Researcher: This site mixes acidic side chains with a hydrophobic patch and an exposed strand edge, so a binder has to accommodate charge, nonpolar surface and bare backbone together. The target is antibiotic biosynthesis monooxygenase from Parvibaculum lavamentivorans.

Its sequence is MAEDCARTAEFRSIRYGDPSCILASTGRRIPARLSDPEDHAMIEITNISFVRALPGKTLALGRELCTLIQPTRTEPGCLCFEIHQSHDDADIWFIYESWRSEEDFDAHFETAHMTAFGKAANALVEGELALHHFSRYSAQETLELSVA

The starting minibinder is MTLEERLERAIAHFDANAGDPDVAWLILVRVLQLAEDLVRRWARRGGPEAIRRLNRALRPRLDRFARENPHVEFQPVRDEDGNIVWRMILRPR

Backbone model:
Amino acid sequence: MAEDCARTAEFRSIRYGDPSCILASTGRRIPARLSDPEDHAMIEITNISFVRALPGKTLALGRELCTLIQPTRTEPGCLCFEIHQSHDDADIWFIYESWRSEEDFDAHFETAHMTAFGKAANALVEGELALHHFSRYSAQETLELSVA
Amino acid sequence: MTLEERLERAIAHFDANAGDPDVAWLILVRVLQLAEDLVRRWARRGGPEAIRRLNRALRPRLDRFARENPHVEFQPVRDEDGNIVWRMILRPR
């Protein structure tokens, strides 16, 4: 069943930047070259994940997620790593993280602590698994041409 | 690294671990995310052949993983331009 493609496109089209935000940072020389949209290694990224625990596995999943906190925060490119439990549905866990670059986030998936988490969590989670990436728009100084 | 090079690295990482589904499933989530990013980039630039090539490379891997792991399902998601991206769904055991 492939009936829900439109919702993905709507999510990705949410306008984040306001040209006036860029003006607050324009006290500096604007680079002659825009950031290459294909090279996300030049900008900070935010990753958001929602993970649903199987019935009866809520606290076990939370515990396994929390084992990631200290090892992940010591990775060179990790700027933020936070674990949250939903108030509306206790089985839903929310992971908010920020990384210095896409390459640092790639390296995160190759770490021993992520491997260990994968082994422990495989039997604890259900439903759709998706990671949602964002460029941290407020950190970019030259986005007046962000439509490019 | 380009997005394509990063995806190729992630696929190689999955291939190296495909025999251990407890390790491979999380790697595959990353692969599918990178694949979606690449599909979006190519769709905006009019690259339907590249998208078809990517899906042909991924499909045997997804089919085998789902066959070997009955609780795992891959659901196609169609965007407004008709491009297919894949989501991993874990069913209750």

Modeller: All the structures and binding outcomes we discuss are computed, not measured.

Researcher: The first trial changes the binder's R to Y at position 6. Is it predicted to bind more strongly?

Modeller: No, it appears to bind far more weakly. R6, in the first helix, forms salt bridges with the target's E102 and D106. Tyrosine has no positive charge to offer these acids, which may be why the variant has no reliable predicted placement.

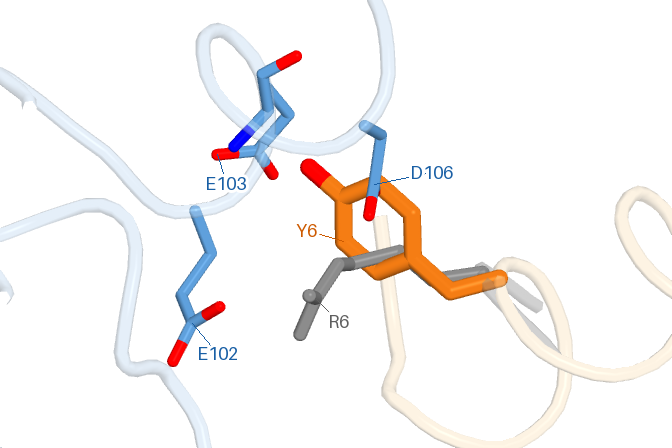
R to Y at position 6, overlaid on the earlier pose near E102, E103 and D106, with the old side chain gray, the new one orange and target residues blue. In every panel, a dashed line is a polar contact in that particular model; the text follows the consensus of the predictions, so the two can differ.

Researcher: How should R to Q at position 6, with R to P at position 87, rank against the best design so far?

Modeller: Far below it in predicted binding, again without a trustworthy pose. Glutamine cannot replace R6's salt bridges. Proline removes R87's salt bridge to the target's E128 and suits the binder's second strand poorly. Either substitution could be responsible.

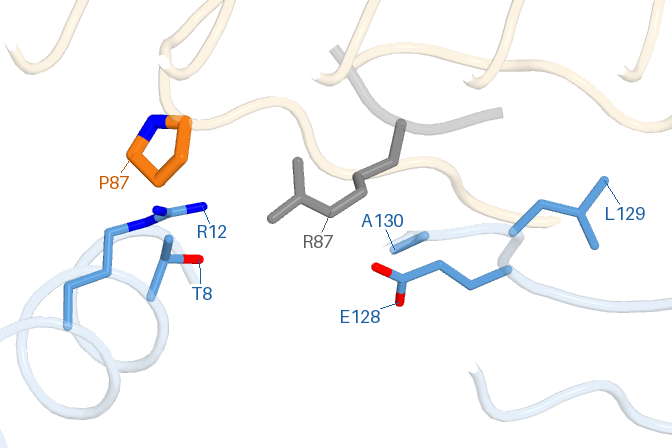
R to P at position 87, overlaid on the earlier pose near the target's E128, L129 and A130.

Researcher: Is binding diminished by Q to N at position 33?

Modeller: No, it is predicted to be undiminished. Q33, in the second helix, hydrogen-bonds to the target's H133 and the backbone of L131. The shorter amide keeps those bonds in a shifted pose, though it no longer rests against H133. We keep glutamine.

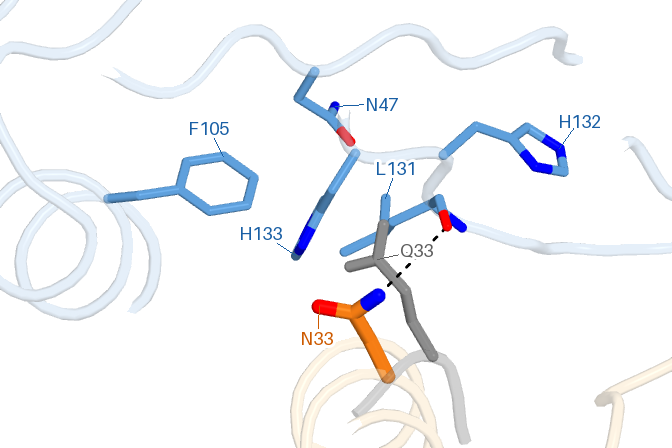
Q to N at position 33, with the target's L131, H132 and H133.

Researcher: What's the likely effect of W to A at position 25?

Modeller: Likely no real change in predicted binding. W25, in the second helix, hydrogen-bonds to the target's G118 backbone and covers A121, N122, V125 and L129. Alanine only grazes N122. The pose shifts and the binder's D20 gains a salt bridge to the target's K119, which may compensate. W25 stays.

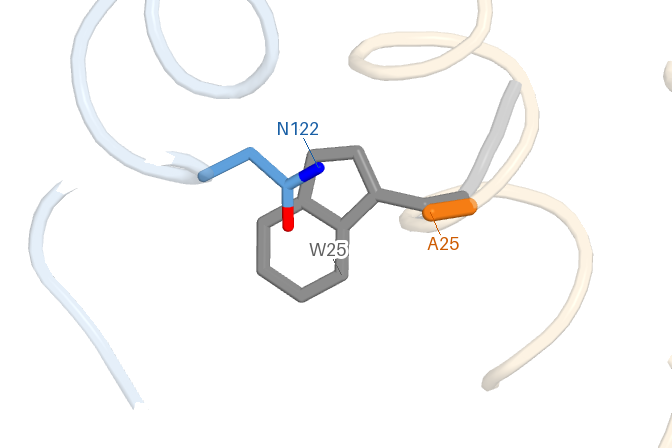
W to A at position 25 near the target's N122, with the old binder overlaid on the new pose.

Researcher: Is W to T at position 25, with R to F at position 41, predicted to bind more strongly?

Modeller: No, it appears comparable. Threonine touches only the target's N122. Further along the same helix, R41 loses its salt bridge to the target's E38, and phenylalanine finds no lasting partner. The pose shifts, and again the tryptophan seems dispensable. Neither substitution is kept.

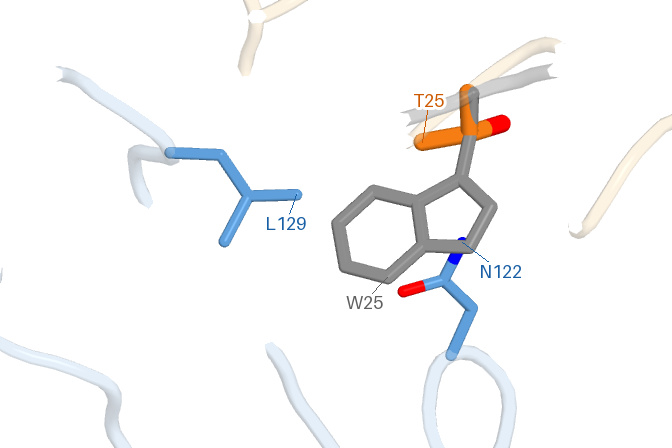
W to T at position 25 near the target's N122 and L129, with the old binder overlaid on the new pose.

Researcher: Where does R to Y at position 87 rank?

Modeller: Far below the best design so far in predicted binding. Arginine pairs with the target's E128, whereas tyrosine makes no stable contact. The binder shifts, and its M88 loses a backbone hydrogen bond to the target's L129. I infer that the salt bridge helps hold the strands together.

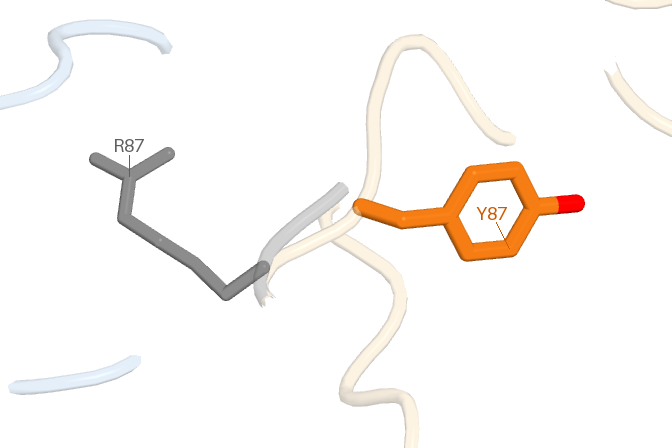
R to Y at position 87, with the old binder overlaid on the new pose and no target residue close enough to draw.

Researcher: Does L to M at position 26 diminish binding?

Modeller: No, predicted binding holds level. L26, in the second helix, lies against the target's M114 and F117, and flexible methionine also reaches F109 and G118. Meanwhile, the binder's M1 loses its hydrogen bond to the target's E103, and M88 loses side-chain contact with L129. These changes may cancel, and leucine stays.

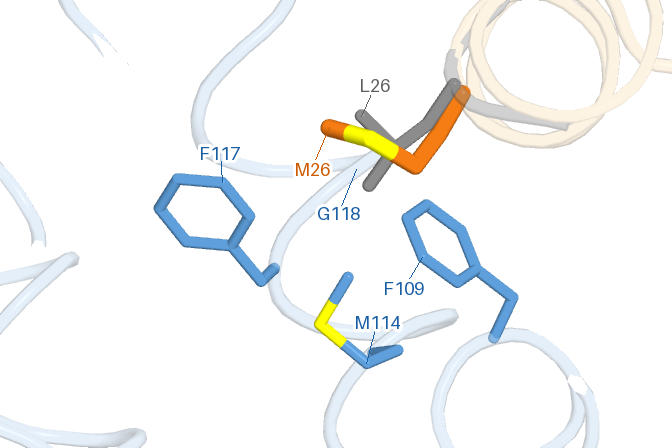
L to M at position 26, with the target's F109, M114, F117 and G118.

Researcher: What's the likely effect of R to L at position 41?

Modeller: A gain in predicted binding. Leucine gives up the salt bridge to the target's E38 but still touches that residue and adds P37, whose ring suits a nonpolar partner. The binder's D22 and L26 also gain contact with N122 and G118, respectively, so the benefit may be partly indirect. This becomes the best design so far.

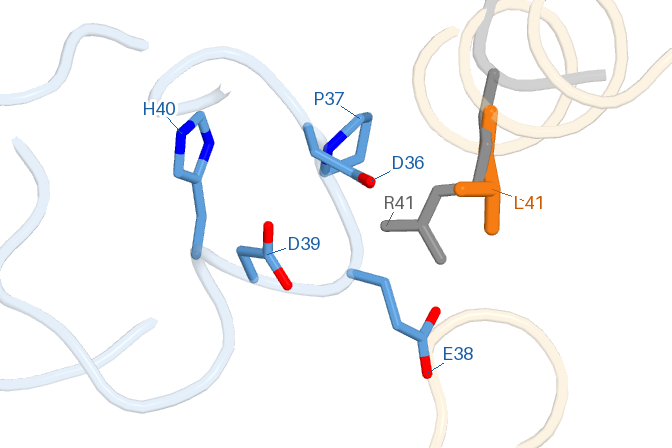
R to L at position 41, with the target's D36, P37 and E38.

Researcher: From there, is R to L at position 6, with L to M at position 41, predicted to bind more strongly?

Modeller: No, it appears far weaker, with no dependable pose. Leucine cannot form R6's salt bridges to the target's E102 and D106, and I cannot say whether methionine keeps the contact with P37. The earlier tyrosine result points toward position 6, but this trial does not separate the substitutions.

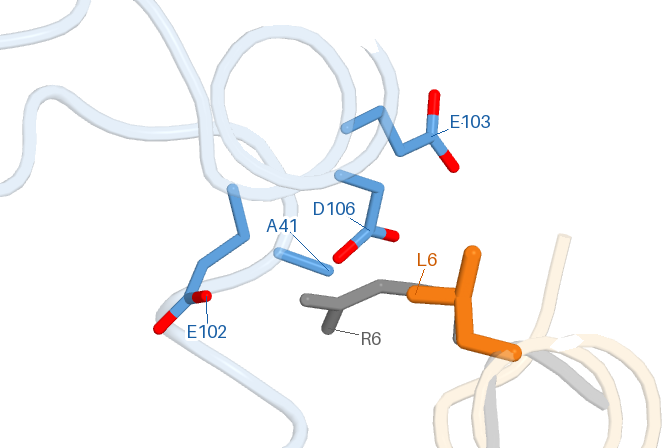
R to L at position 6, overlaid on the earlier pose near the target's E102, E103 and D106.

Researcher: How does M to E at position 1, with M to A at position 88, rank?

Modeller: Far below the best design so far, by prediction. The backbone of the terminal M1 hydrogen-bonds to the target's E103, while glutamate puts a negative charge near E103 and D106. A88 keeps the strand's backbone bond to L129 but loses the side-chain contact, and the pose shifts. Repulsion and lost packing could both contribute.

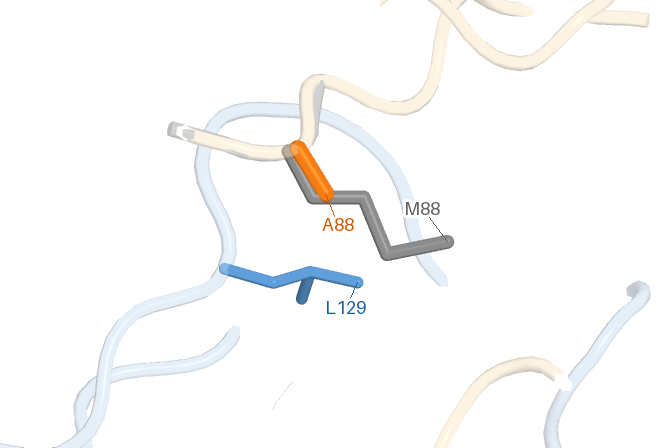
M to A at position 88, with the target's L129.

Researcher: Is binding diminished by T to K at position 2, with Q to L at position 33?

Modeller: Yes, it is predicted to be diminished. Neither residue at position 2, near the binder's terminus, engages the target steadily. L33 still touches the target's H133, but cannot hydrogen-bond to it and leaves L131 as the pose shifts. Since asparagine is tolerated, I suspect the lost amide, though lysine's part is untested.

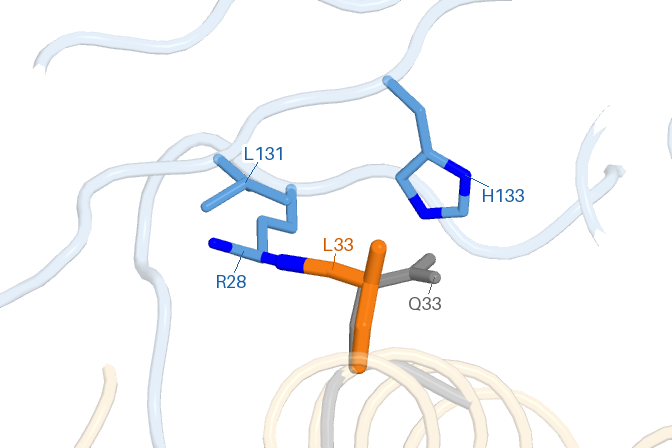
Q to L at position 33 near the target's L131 and H133, with the old binder overlaid on the new pose.

Researcher: What's the likely effect of D to R at position 37?

Modeller: Likely no real change in predicted binding. The binder's D37, in the second helix, touches the target's P37 and sits near the like-charged E102. Arginine leaves the proline and forms a salt bridge with E102. That looks favorable, but M88 loses its packing with the target's L129, and the contacts do not clearly explain the tie. Aspartate stays.

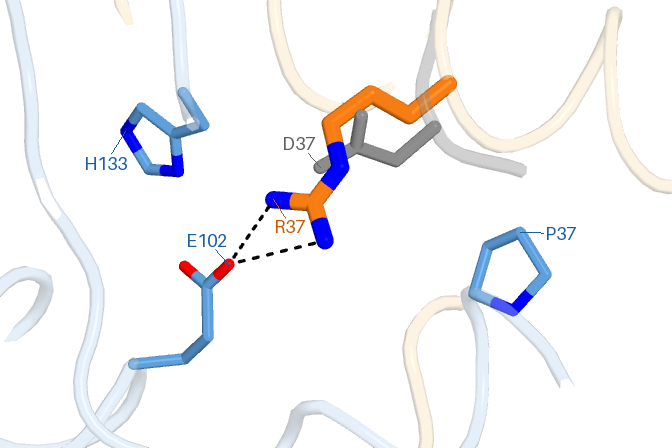
D to R at binder position 37, with the target's P37, E102 and H133.

Researcher: Is M to F at position 88, with I to D at position 89, predicted to bind more strongly?

Modeller: No, it appears far weaker. F88 keeps both backbone and side-chain contact with the target's L129, and D89 touches G127 and E128 as isoleucine does, so the local contacts don't explain it. The pose does shift. Aspartate is a poor strand former and sits beside an acid, but phenylalanine's bulk could also matter.

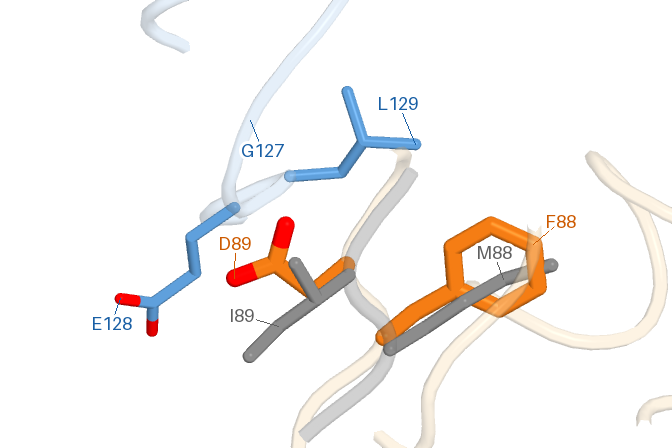
M to F at position 88 and I to D at position 89 near the target's G127, E128 and L129, with the old binder overlaid on the new pose.

Researcher: Where does D to N at position 22, with W to L at position 42, rank?

Modeller: Above the reference in predicted binding, so it becomes the best design so far. Both sit in the second helix. N22 keeps aspartate's backbone bond to the target's K119 and its contacts with K119 and N122. Position 42 has no steady target contact either way. The binder's Q33 gains a hydrogen bond to the target's N47, but the cause of the improvement is unclear, and neither substitution can take the credit alone.

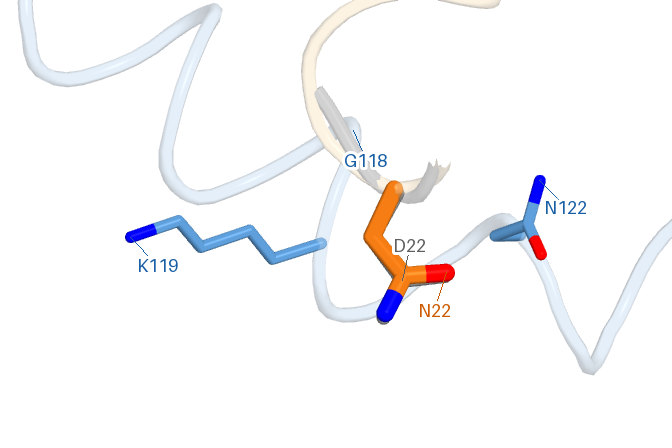
D to N at position 22, with the target's G118, K119 and N122.

Researcher: Is binding diminished by L to D at position 41?

Modeller: No, it is predicted to be undiminished. Leucine rests against the target's P37, whereas aspartate has no consistent contact. So touching P37 seems unnecessary in this background, which cautions against crediting the earlier gain to that contact alone. Leucine stays.

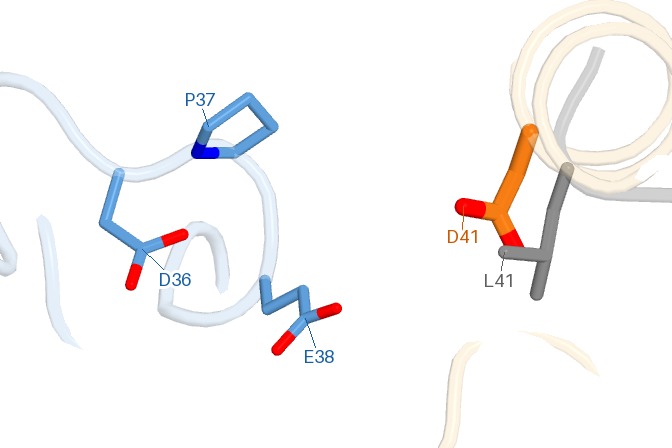
L to D at position 41, with the target's D36, P37 and E38.

Researcher: Which design is best overall?

Modeller: The one with D to N at position 22, R to L at position 41 and W to L at position 42. It is predicted to bind far better than the start, with a confidently modelled interface.

Its sequence is MTLEERLERAIAHFDANAGDPNVAWLILVRVLQLAEDLVRLLARRGGPEAIRRLNRALRPRLDRFARENPHVEFQPVRDEDGNIVWRMILRPR

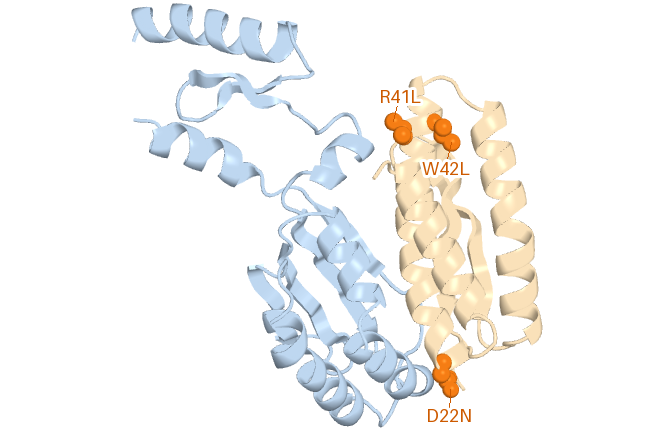
The final complex, with the target pale blue, the binder pale orange and side chains that differ from the start as orange spheres.

Researcher: What does this target want from a binder?

Modeller: The predictions favor arginine at position 6, facing the target's E102 and D106, and at position 87, facing E128. Tyrosine at either is very costly. They also favor an intact strand, with the binder's M88 and L90 backbone-bonded to the target's L129 and G127.

In the second helix, nonpolar residues at 26 and 29 cover the target's F117, L129 and L131, while an amide at 33 suits H133. The binder's R30 also meets the acidic patch, though it and positions 29 and 90 are untested. Position 25 tolerates small side chains, and 41 is permissive, with leucine preferred to arginine.

The predictions argue against removing arginine at 6 or 87. More tentatively, since the evidence comes from paired substitutions, avoid a nonpolar residue at 33 and new acids at 1 or 89, beside the target's own negative charges.